Scientist: The target is a response regulatory domain-containing protein from Cyanobacteriota, possibly just one domain of it. The site spans two helices and nearby loop residues, mixing nonpolar side chains with acidic ones.

The target sequence is: MNSSKFSEQPIVLAVDDSIDNLTLMECQLEAVTSCAVVTATTGQAALQLAQHQLPDLILLDILLPDLSGIEVARQLRQFALTAKIPIVALTALARDEDRDRILSAGCNDYLSKPYDLDDLFEVVTRHLPQHSLL

The starting binder, a helical miniprotein of 81 residues, is: MSEEEKRRAKIKRQIRFLKNVVKEAKKYYKRAFKRLRKEAKKAGGVTKERILKKIKMKKRNKKKLLEVLRRKIREFEALLQ

This is the structural model for those sequences.
Amino acid sequence: MNSSKFSEQPIVLAVDDSIDNLTLMECQLEAVTSCAVVTATTGQAALQLAQHQLPDLILLDILLPDLSGIEVARQLRQFALTAKIPIVALTALARDEDRDRILSAGCNDYLSKPYDLDDLFEVVTRHLPQHSLL
Amino acid sequence: MSEEEKRRAKIKRQIRFLKNVVKEAKKYYKRAFKRLRKEAKKAGGVTKERILKKIKMKKRNKKKLLEVLRRKIREFEALLQ
């Protein structure tokens, strides 16, 4: 079904409501991985793309215009095909309670905004296959 | 504004955004290297080696990011021709 699942080119789904942020994330991911990047600007689009593209990693902004990213993560965990995909939450939230809610929703990790390329590289390294890292 | 004028304006806006990202990345890495080199001068042993490894990785990441950003800018500029 999805030949990218056989270690050729992983797919990263990046979800953020800002086109500028998504363009920057695409550049950042290209600089440190050999992945294909798919993008979504809403929670509903993220759910649809995750189900159709079956990405190897999801970078998920918590604040989205239609659904909370926490709710997106919960729904992804409910569907068998997407239930095991690593999710990294992108968040400006600093409190321990917010981190706990993110992880309890099924996110595997989080990345605090603002972040730089090195921060992104570290979190991506934990969740993508080693051969995709540059 | 015509549809073609709208398309060109969107492309020009993306070019300006990416050029600003290049500027800000250069400033960020300049400050980061200055701080890390200062820390490395004060450190010894395993701590110094860890800092020098971090500097090496940041240099690689800076180079790669600038290459990607500049290539993307050229791609957008080509769409205006």
């Amino acid at each position: 079904m999805n030949s990218s699942k056989f270690s050729e080119q992983p797919i990263v789904l990046a979800v953020d409501d800002s086109i500028d942020n998504l363009t920057l994330m695409e550049c950042q991911l290209e600089a440190v991985t050999s992945c294909a990047v798919v993008t979504a600007t809403t929670g509903q689009a993220a759910l649809q793309l995750a189900q159709h593209q079956l990405p190897d990693l999801i970078l998920l902004d918590i604040l989205l215009p239609d659904l909370s990213g926490i709710e997106v993560a919960r729904q992804l965990r409910q569907f068998a095909l997407t239930a095991k995909i690593p999710i990294v939450a992108l968040t400006a939230l600093a409190r321990d309670e917010d981190r706990d809610r993110i992880l309890s929703a099924g996110c595997n990790d989080y990345l605090s905004k603002p972040y730089d390329l090195d921060d992104l590289f570290e979190v991506v390294t934990r969740h993508l296959p080693q051969h995709s890292l540059l | 504004m015509s549809e073609e004028e709208k398309r060109r304006a969107k492309i020009k806006r993306q070019i300006r955004f990416l050029k600003n990202v290049v500027k800000e990345a250069k400033k960020y890495y300049k400050r980061a290297f200055k701080r890390l080199r200062k820390e490395a001068k004060k450190a010894g042993g395993v701590t110094k080696e860890r800092i020098l490894k971090k500097i090496k990785m940041k240099k690689r990441n800076k180079k790669k990011l600038l290459e990607v950003l500049r290539r993307k800018i050229r791609e957008f500029e080509a769409l205006l021709q």

What do the comparisons between mutants rest on?

Colleague: Both the structures and the binding outcomes drawn from them are computed, not measured. Each mutant is built on the running best and ranked against it.

Scientist: Would you expect Q14N+F17Y+R60K in the binder to destabilise the complex?

Colleague: Yes, the complex is likely destabilised. In the binder's first helix, Asn14 loses the hydrogen bond from Gln14 to target Thr23. Tyr17 bonds to the backbone of target Asp20 but gives up Phe17's contact with target Leu24. In the second helix, Lys60 drops Arg60's bond to the backbone of target Leu134, though binder Lys64 takes it up. No single replacement can be blamed.

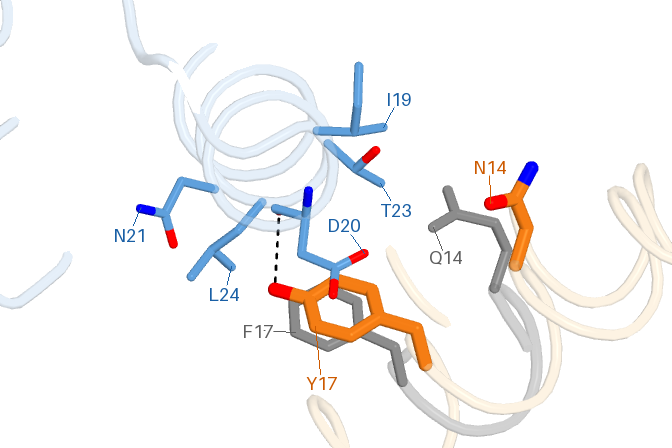
Binder replacements F17Y and Q14N near target Ile19, Asp20, Thr23 and Leu24, with old side chains gray, new ones orange and target residues blue. Throughout, dashed lines are the polar contacts of just the one model drawn; the text counts only contacts that most of the models share.

Scientist: True or false: L69W strengthens predicted binding to the target.

Colleague: False; predicted binding gets much weaker. Leu69, in the binder's second helix, rests against target Cys27. Tryptophan keeps that contact and also reaches target Leu24, so the contacts alone do not explain the drop. Its large ring may simply fit poorly.

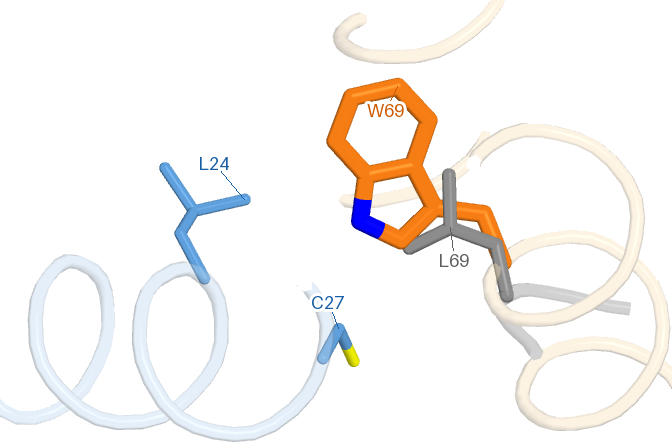
Binder replacement L69W beside target Leu24 and Cys27.

Scientist: Explain what V68F does to binding.

Colleague: It is predicted to impair binding severely. Val68, on the same binder helix, nestles against target Cys27, Glu30 and Ala31. The mutant cannot be placed reliably on the target, so its contacts are unknown, but a phenyl ring plausibly overfills a space that suits valine.

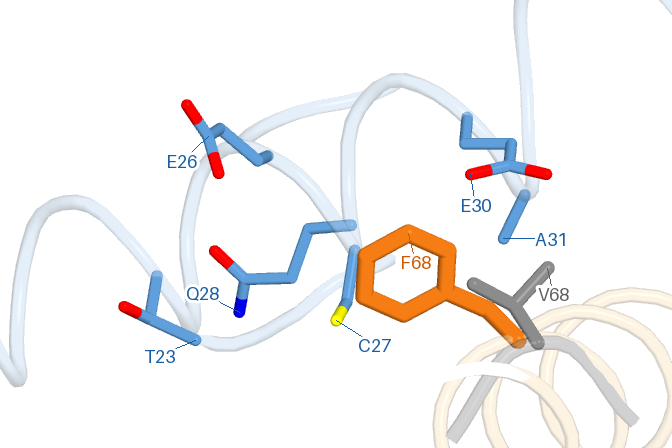
Binder replacement V68F, overlaid on the earlier design's pose, near target Cys27, Glu30 and Ala31.

Scientist: Would the N61Y+V68H+R71P mutant be predicted to bind less well than the running best?

Colleague: Yes, it is predicted to show far weaker binding. Along the binder's second helix, Asn61 touches target Leu117 and hydrogen-bonds to Asp118, Val68 sits by target Cys27, and Arg71 forms a salt bridge with target Glu30. The mutant has no dependable bound arrangement. Proline removes a charge and tends to disrupt helices, although either new aromatic ring could also be responsible.

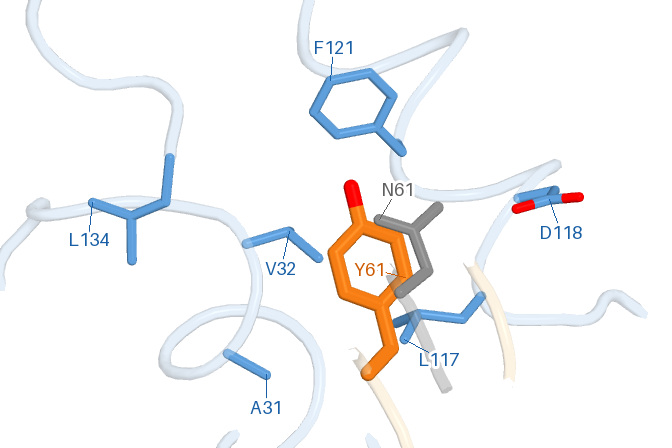
Binder replacement N61Y near target Leu117, Asp118 and Phe121.

Scientist: How would you characterise the impact of K58H on the bound state?

Colleague: The modelled bound state is destabilised. Lys58, in the binder's second helix, forms a salt bridge with target Asp118. Histidine still touches that aspartate and hydrogen-bonds to it, but it is mostly uncharged, which probably makes it a poorer partner. Binder Arg60 also loses its bond to target Leu134.

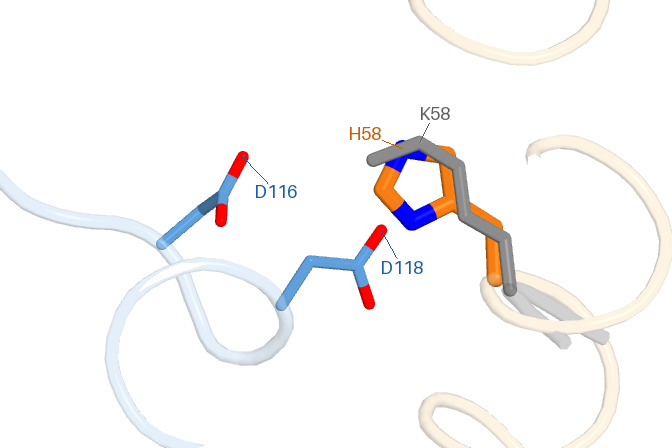
Binder replacement K58H beside target Asp116 and Asp118.

Scientist: Would you expect L65F to destabilise the complex?

Colleague: No, the complex is likely stabilised, and this mutant becomes the running best. Leu65, in the binder's second helix, contacts only target Gln28. Phenylalanine keeps that contact and extends to target Leu24, Cys27, Ala31 and Leu117. The ring appears to fill a largely nonpolar hollow between the target's helices that leucine leaves partly empty.

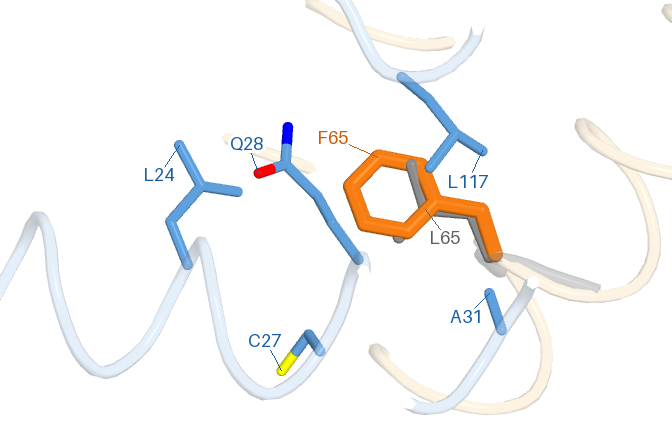
Binder replacement L65F among target Leu24, Cys27, Gln28, Ala31 and Leu117.

Scientist: True or false: K72F strengthens modelled binding.

Colleague: False; binding is predicted to weaken. Lys72, in the binder's second helix, lies against target Cys27. Phenylalanine adds target Thr23 and Glu26, and binder Leu18 regains a contact with Thr23. More contact does not help here, perhaps because a positive, flexible side chain suits the acidic surroundings better.

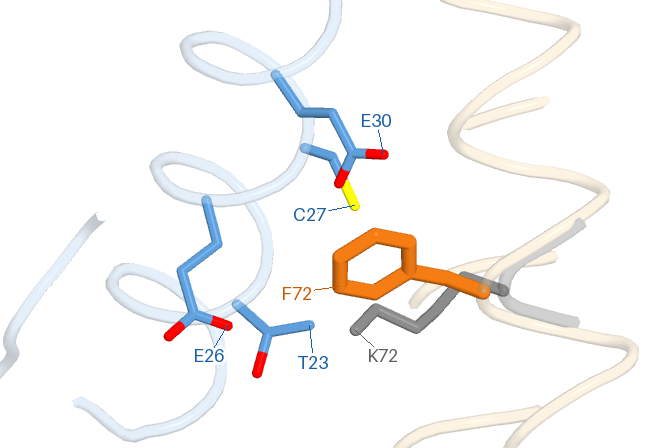
Binder replacement K72F near target Thr23, Glu26, Cys27 and Glu30.

Scientist: Explain what V21K+R60E+K72L does to binding.

Colleague: It greatly impairs predicted binding. Val21, in the binder's first helix, touches target Leu24, while binder Arg60 and Lys72 meet target Leu134 and Cys27, respectively. The mutant's position on the target is uncertain. Lysine against a nonpolar leucine could be costly, as could glutamate near an acidic site, but the effects cannot be separated.

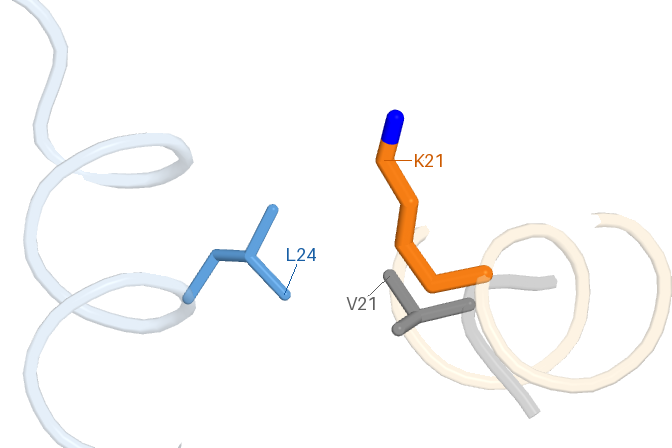
Binder replacement V21K beside target Leu24.

Scientist: Would Y28W+R60M+K64Y be expected to bind less well than the running best?

Colleague: Yes, its predicted binding is much weaker. Tyr28, in the binder's first helix, leans on target Asp116 and hydrogen-bonds to it; tryptophan stays in contact but loses the bond. Binder Met60 lets go of target Leu134, and binder Met57 leaves target Phe121. Binder Tyr64 touches target Ala31, as the lysine does. The lost hydrogen bonds are plausible contributors.

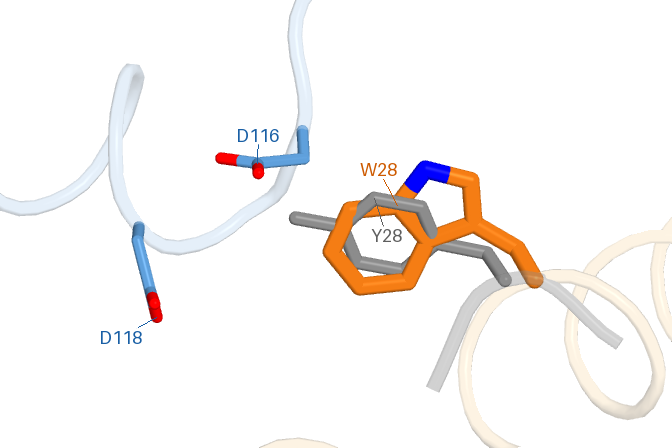
Binder replacement Y28W beside target Asp116 and Asp118.

Scientist: How would you characterise the impact of A32E on the bound state?

Colleague: Its computed stability is essentially unaltered, and the replacement is not kept. Neither alanine nor glutamate at this spot in the binder's first helix makes lasting contact with the target, which probably explains why the new charge is tolerated.

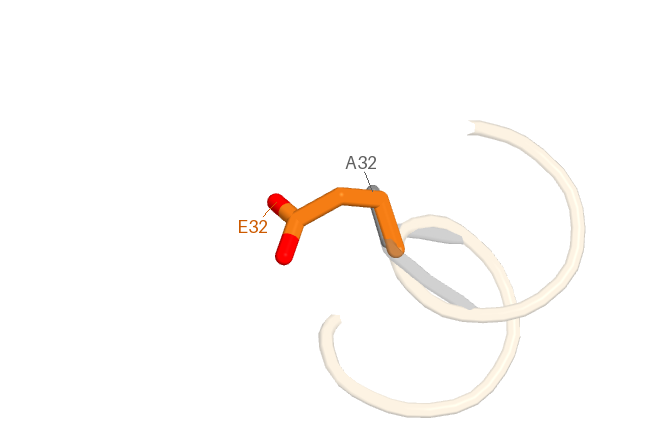
Binder replacement A32E, with no target residue close enough to be drawn.

Scientist: Would you expect Y28L to destabilise the complex?

Colleague: Yes, it is likely destabilised a great deal. Leucine has neither the reach nor the hydroxyl of binder Tyr28, which bonds to target Asp116, and no trustworthy binding geometry emerges. Together with the Y28W-containing mutant, this suggests that the position needs tyrosine's polar tip as well as its bulk.

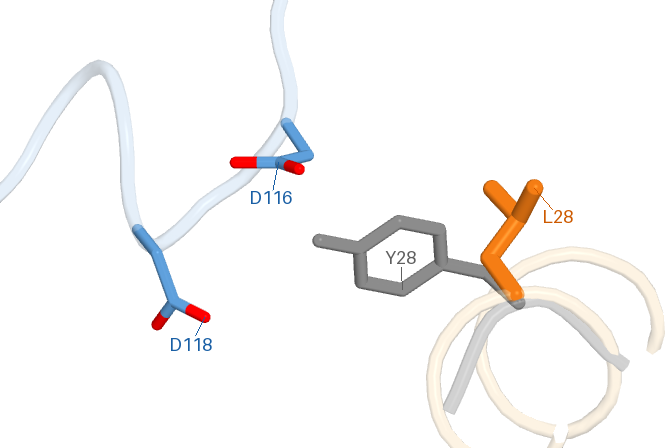
Binder replacement Y28L, overlaid on the earlier design's pose, near target Asp116 and Asp118.

Scientist: True or false: R13K+R60Q+R71Y strengthens predicted binding.

Colleague: False; computed binding gets weaker. Arg13, in the binder's first helix, and Arg71, in its second, form salt bridges with target Asp20 and Glu30, respectively, while binder Arg60 bonds to target Leu134. None of the new side chains holds a contact. Even Lys13, still positive, loses its partner, so arginine's reach may matter, though its share of the loss is unknown.

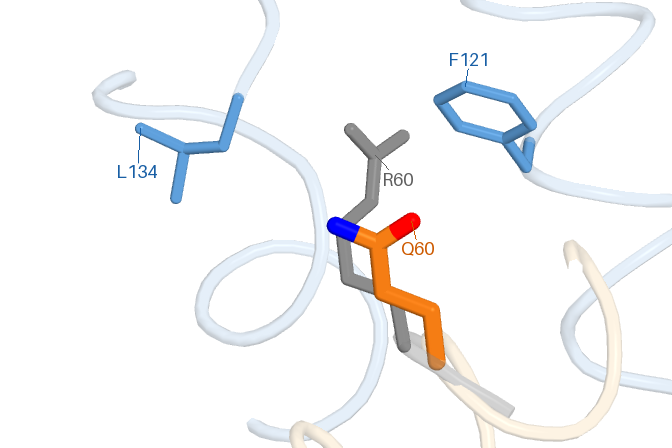
Binder replacement R60Q near target Phe121 and Leu134.

Scientist: Explain what V21T+M57F+N61G does to binding.

Colleague: It leaves predicted binding about the same, so the running best stands. Binder Thr21 only grazes target Leu24, and Phe57 takes over methionine's contact with target Phe121. Binder Gly61 loses the bond to target Asp118 and hardly reaches Leu117. Binder Lys58 also loses its packing against Asp118, and Arg60 its bond to target Leu134. The contacts do not explain why these losses cost so little.

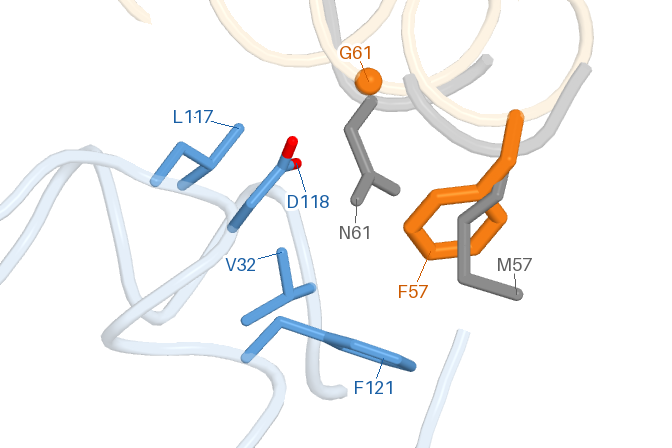
Binder replacements N61G and M57F near target Val32, Leu117, Asp118 and Phe121.

Scientist: Is the V68T mutant predicted to bind less well than the running best?

Colleague: Yes, it is expected to show weaker binding. Threonine retains valine's contacts with target Cys27 and Glu30 but loses Ala31, while binder Leu18 picks up target Thr23. Threonine and valine are similar in size, so the likely cost is a hydroxyl where a nonpolar methyl fits better.

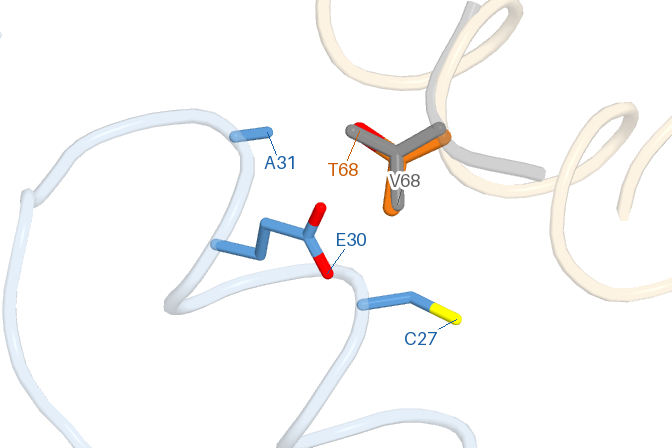
Binder replacement V68T beside target Cys27, Glu30 and Ala31.

Scientist: How would you characterise the impact of Q14L on the bound state?

Colleague: The bound state is predicted to be stabilised, and Q14L joins L65F in the running best. Beforehand, binder Gln14 merely brushes target Ile19 and Thr23. Leucine settles against Ile19 and Asp20, and binder Leu18 and Phe76 both gain contact with target Thr23. A nonpolar side chain probably covers the isoleucine better than an amide does.

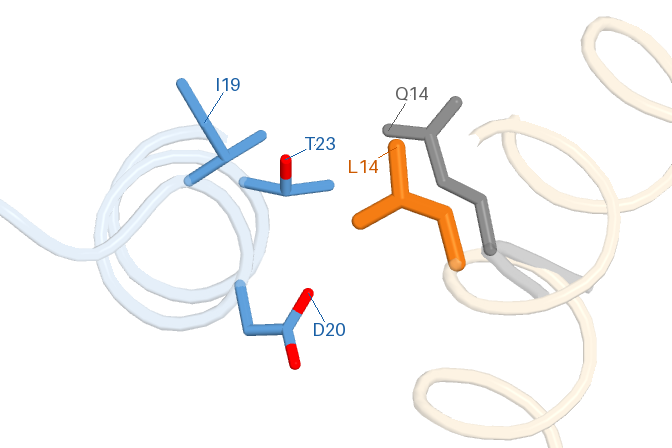
Binder replacement Q14L beside target Ile19, Asp20 and Thr23.

Scientist: Would you expect L14M+M57R+K64A to destabilise the complex?

Colleague: No, the complex is likely stabilised, and all three replacements carry forward. Binder Met14 keeps target Ile19 and Asp20 and adds Thr23. Binder Met57 has no lasting contact in the preceding design, whereas Arg57 lies against target Phe121 and hydrogen-bonds to the backbone of Leu134. Binder Ala64 still touches target Ala31, whose backbone now accepts a bond from binder Arg60, while binder Phe76 leaves Thr23. The gain belongs to the combination.

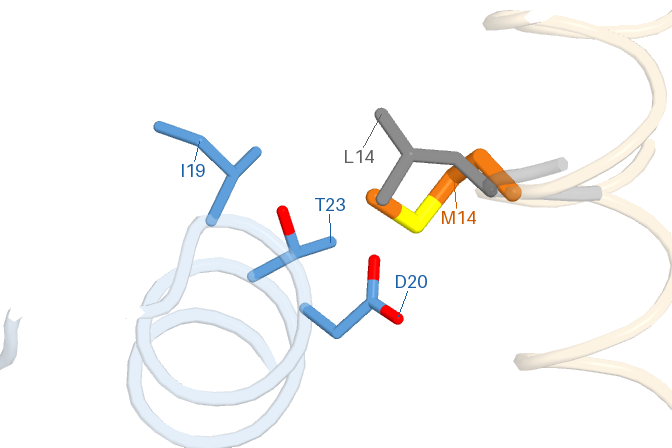
Binder replacement L14M beside target Ile19, Asp20 and Thr23.

Scientist: True or false: L18S strengthens predicted binding.

Colleague: False; modelled binding gets far weaker. Leu18, in the binder's first helix, presses on target Thr23, and the small, polar serine loses that contact. Binder Met14 also comes away from target Ile19 and Asp20, and binder Phe17 from target Leu24. Leu18 seems to help seat this whole stretch of the binder's helix.

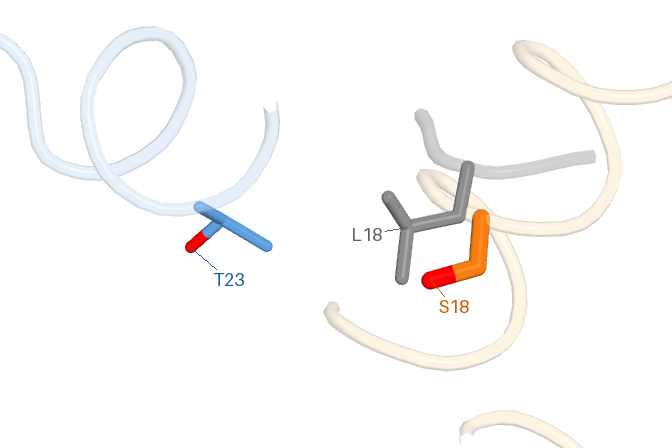
Binder replacement L18S beside target Thr23.

Scientist: Explain what R13S+F17L+R60F does to binding.

Colleague: It is expected to impair binding greatly. Binder Ser13 loses the salt bridge to target Asp20, and Leu17 keeps Asp20 but misses target Leu24. Binder Phe60 still touches target Leu134 but cannot replace arginine's bond to the Ala31 backbone. Binder Met14 also loses target Ile19. Together these losses apparently outweigh a new hydrogen bond from binder Tyr29 to target Asp118.

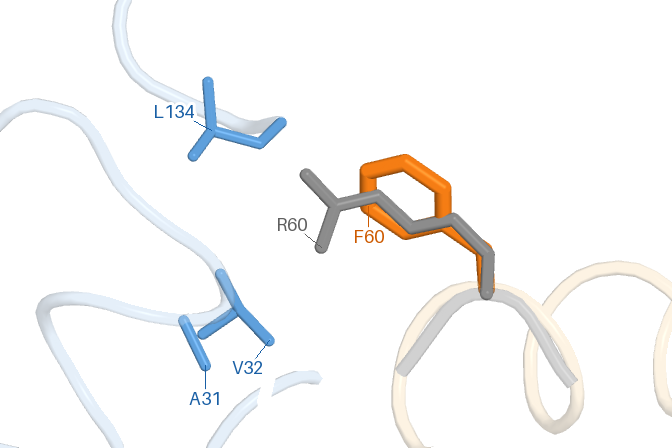
Binder replacement R60F near target Ala31, Val32 and Leu134.

Scientist: Which design ranks highest overall?

Colleague: The one carrying Q14M+M57R+K64A+L65F relative to the start. It is predicted to bind far better than the starting design, and its interface is modelled with confidence.

Its sequence is: MSEEEKRRAKIKRMIRFLKNVVKEAKKYYKRAFKRLRKEAKKAGGVTKERILKKIKRKKRNKKAFLEVLRRKIREFEALLQ

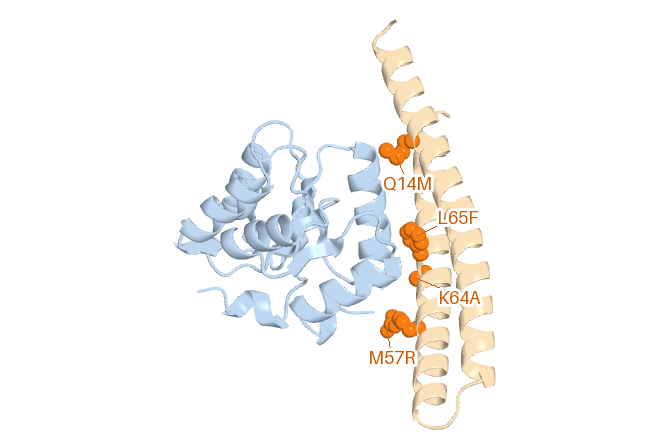
The whole final complex, with the target pale blue, the binder pale orange and the side chains that differ from the start as orange spheres.

Scientist: What does this target want from a binder?

Colleague: The predictions favor a closely fitted nonpolar centre. On the binder's second helix, that means phenylalanine at 65 between the target's helices, compact valine at 68 and leucine at 69. On the first, it means leucine or methionine at 14 against target Ile19, and leucine at 18 against target Thr23.

Around that centre, they favor polar partners for the target's acids, especially binder Tyr28 for Asp116 and binder Lys58 for Asp118. Binder Phe17 and the arginines at 13, 57, 60 and 71 also look useful, though that evidence comes only from combined replacements. Binder position 32 tolerates glutamate, and 21 and 61 tolerate change in at least one combination.

The predictions argue against aromatic bulk at binder positions 68, 69 and 72, small polar side chains at 18 and 68, and giving up the tyrosine at 28 or the positive charge at 58.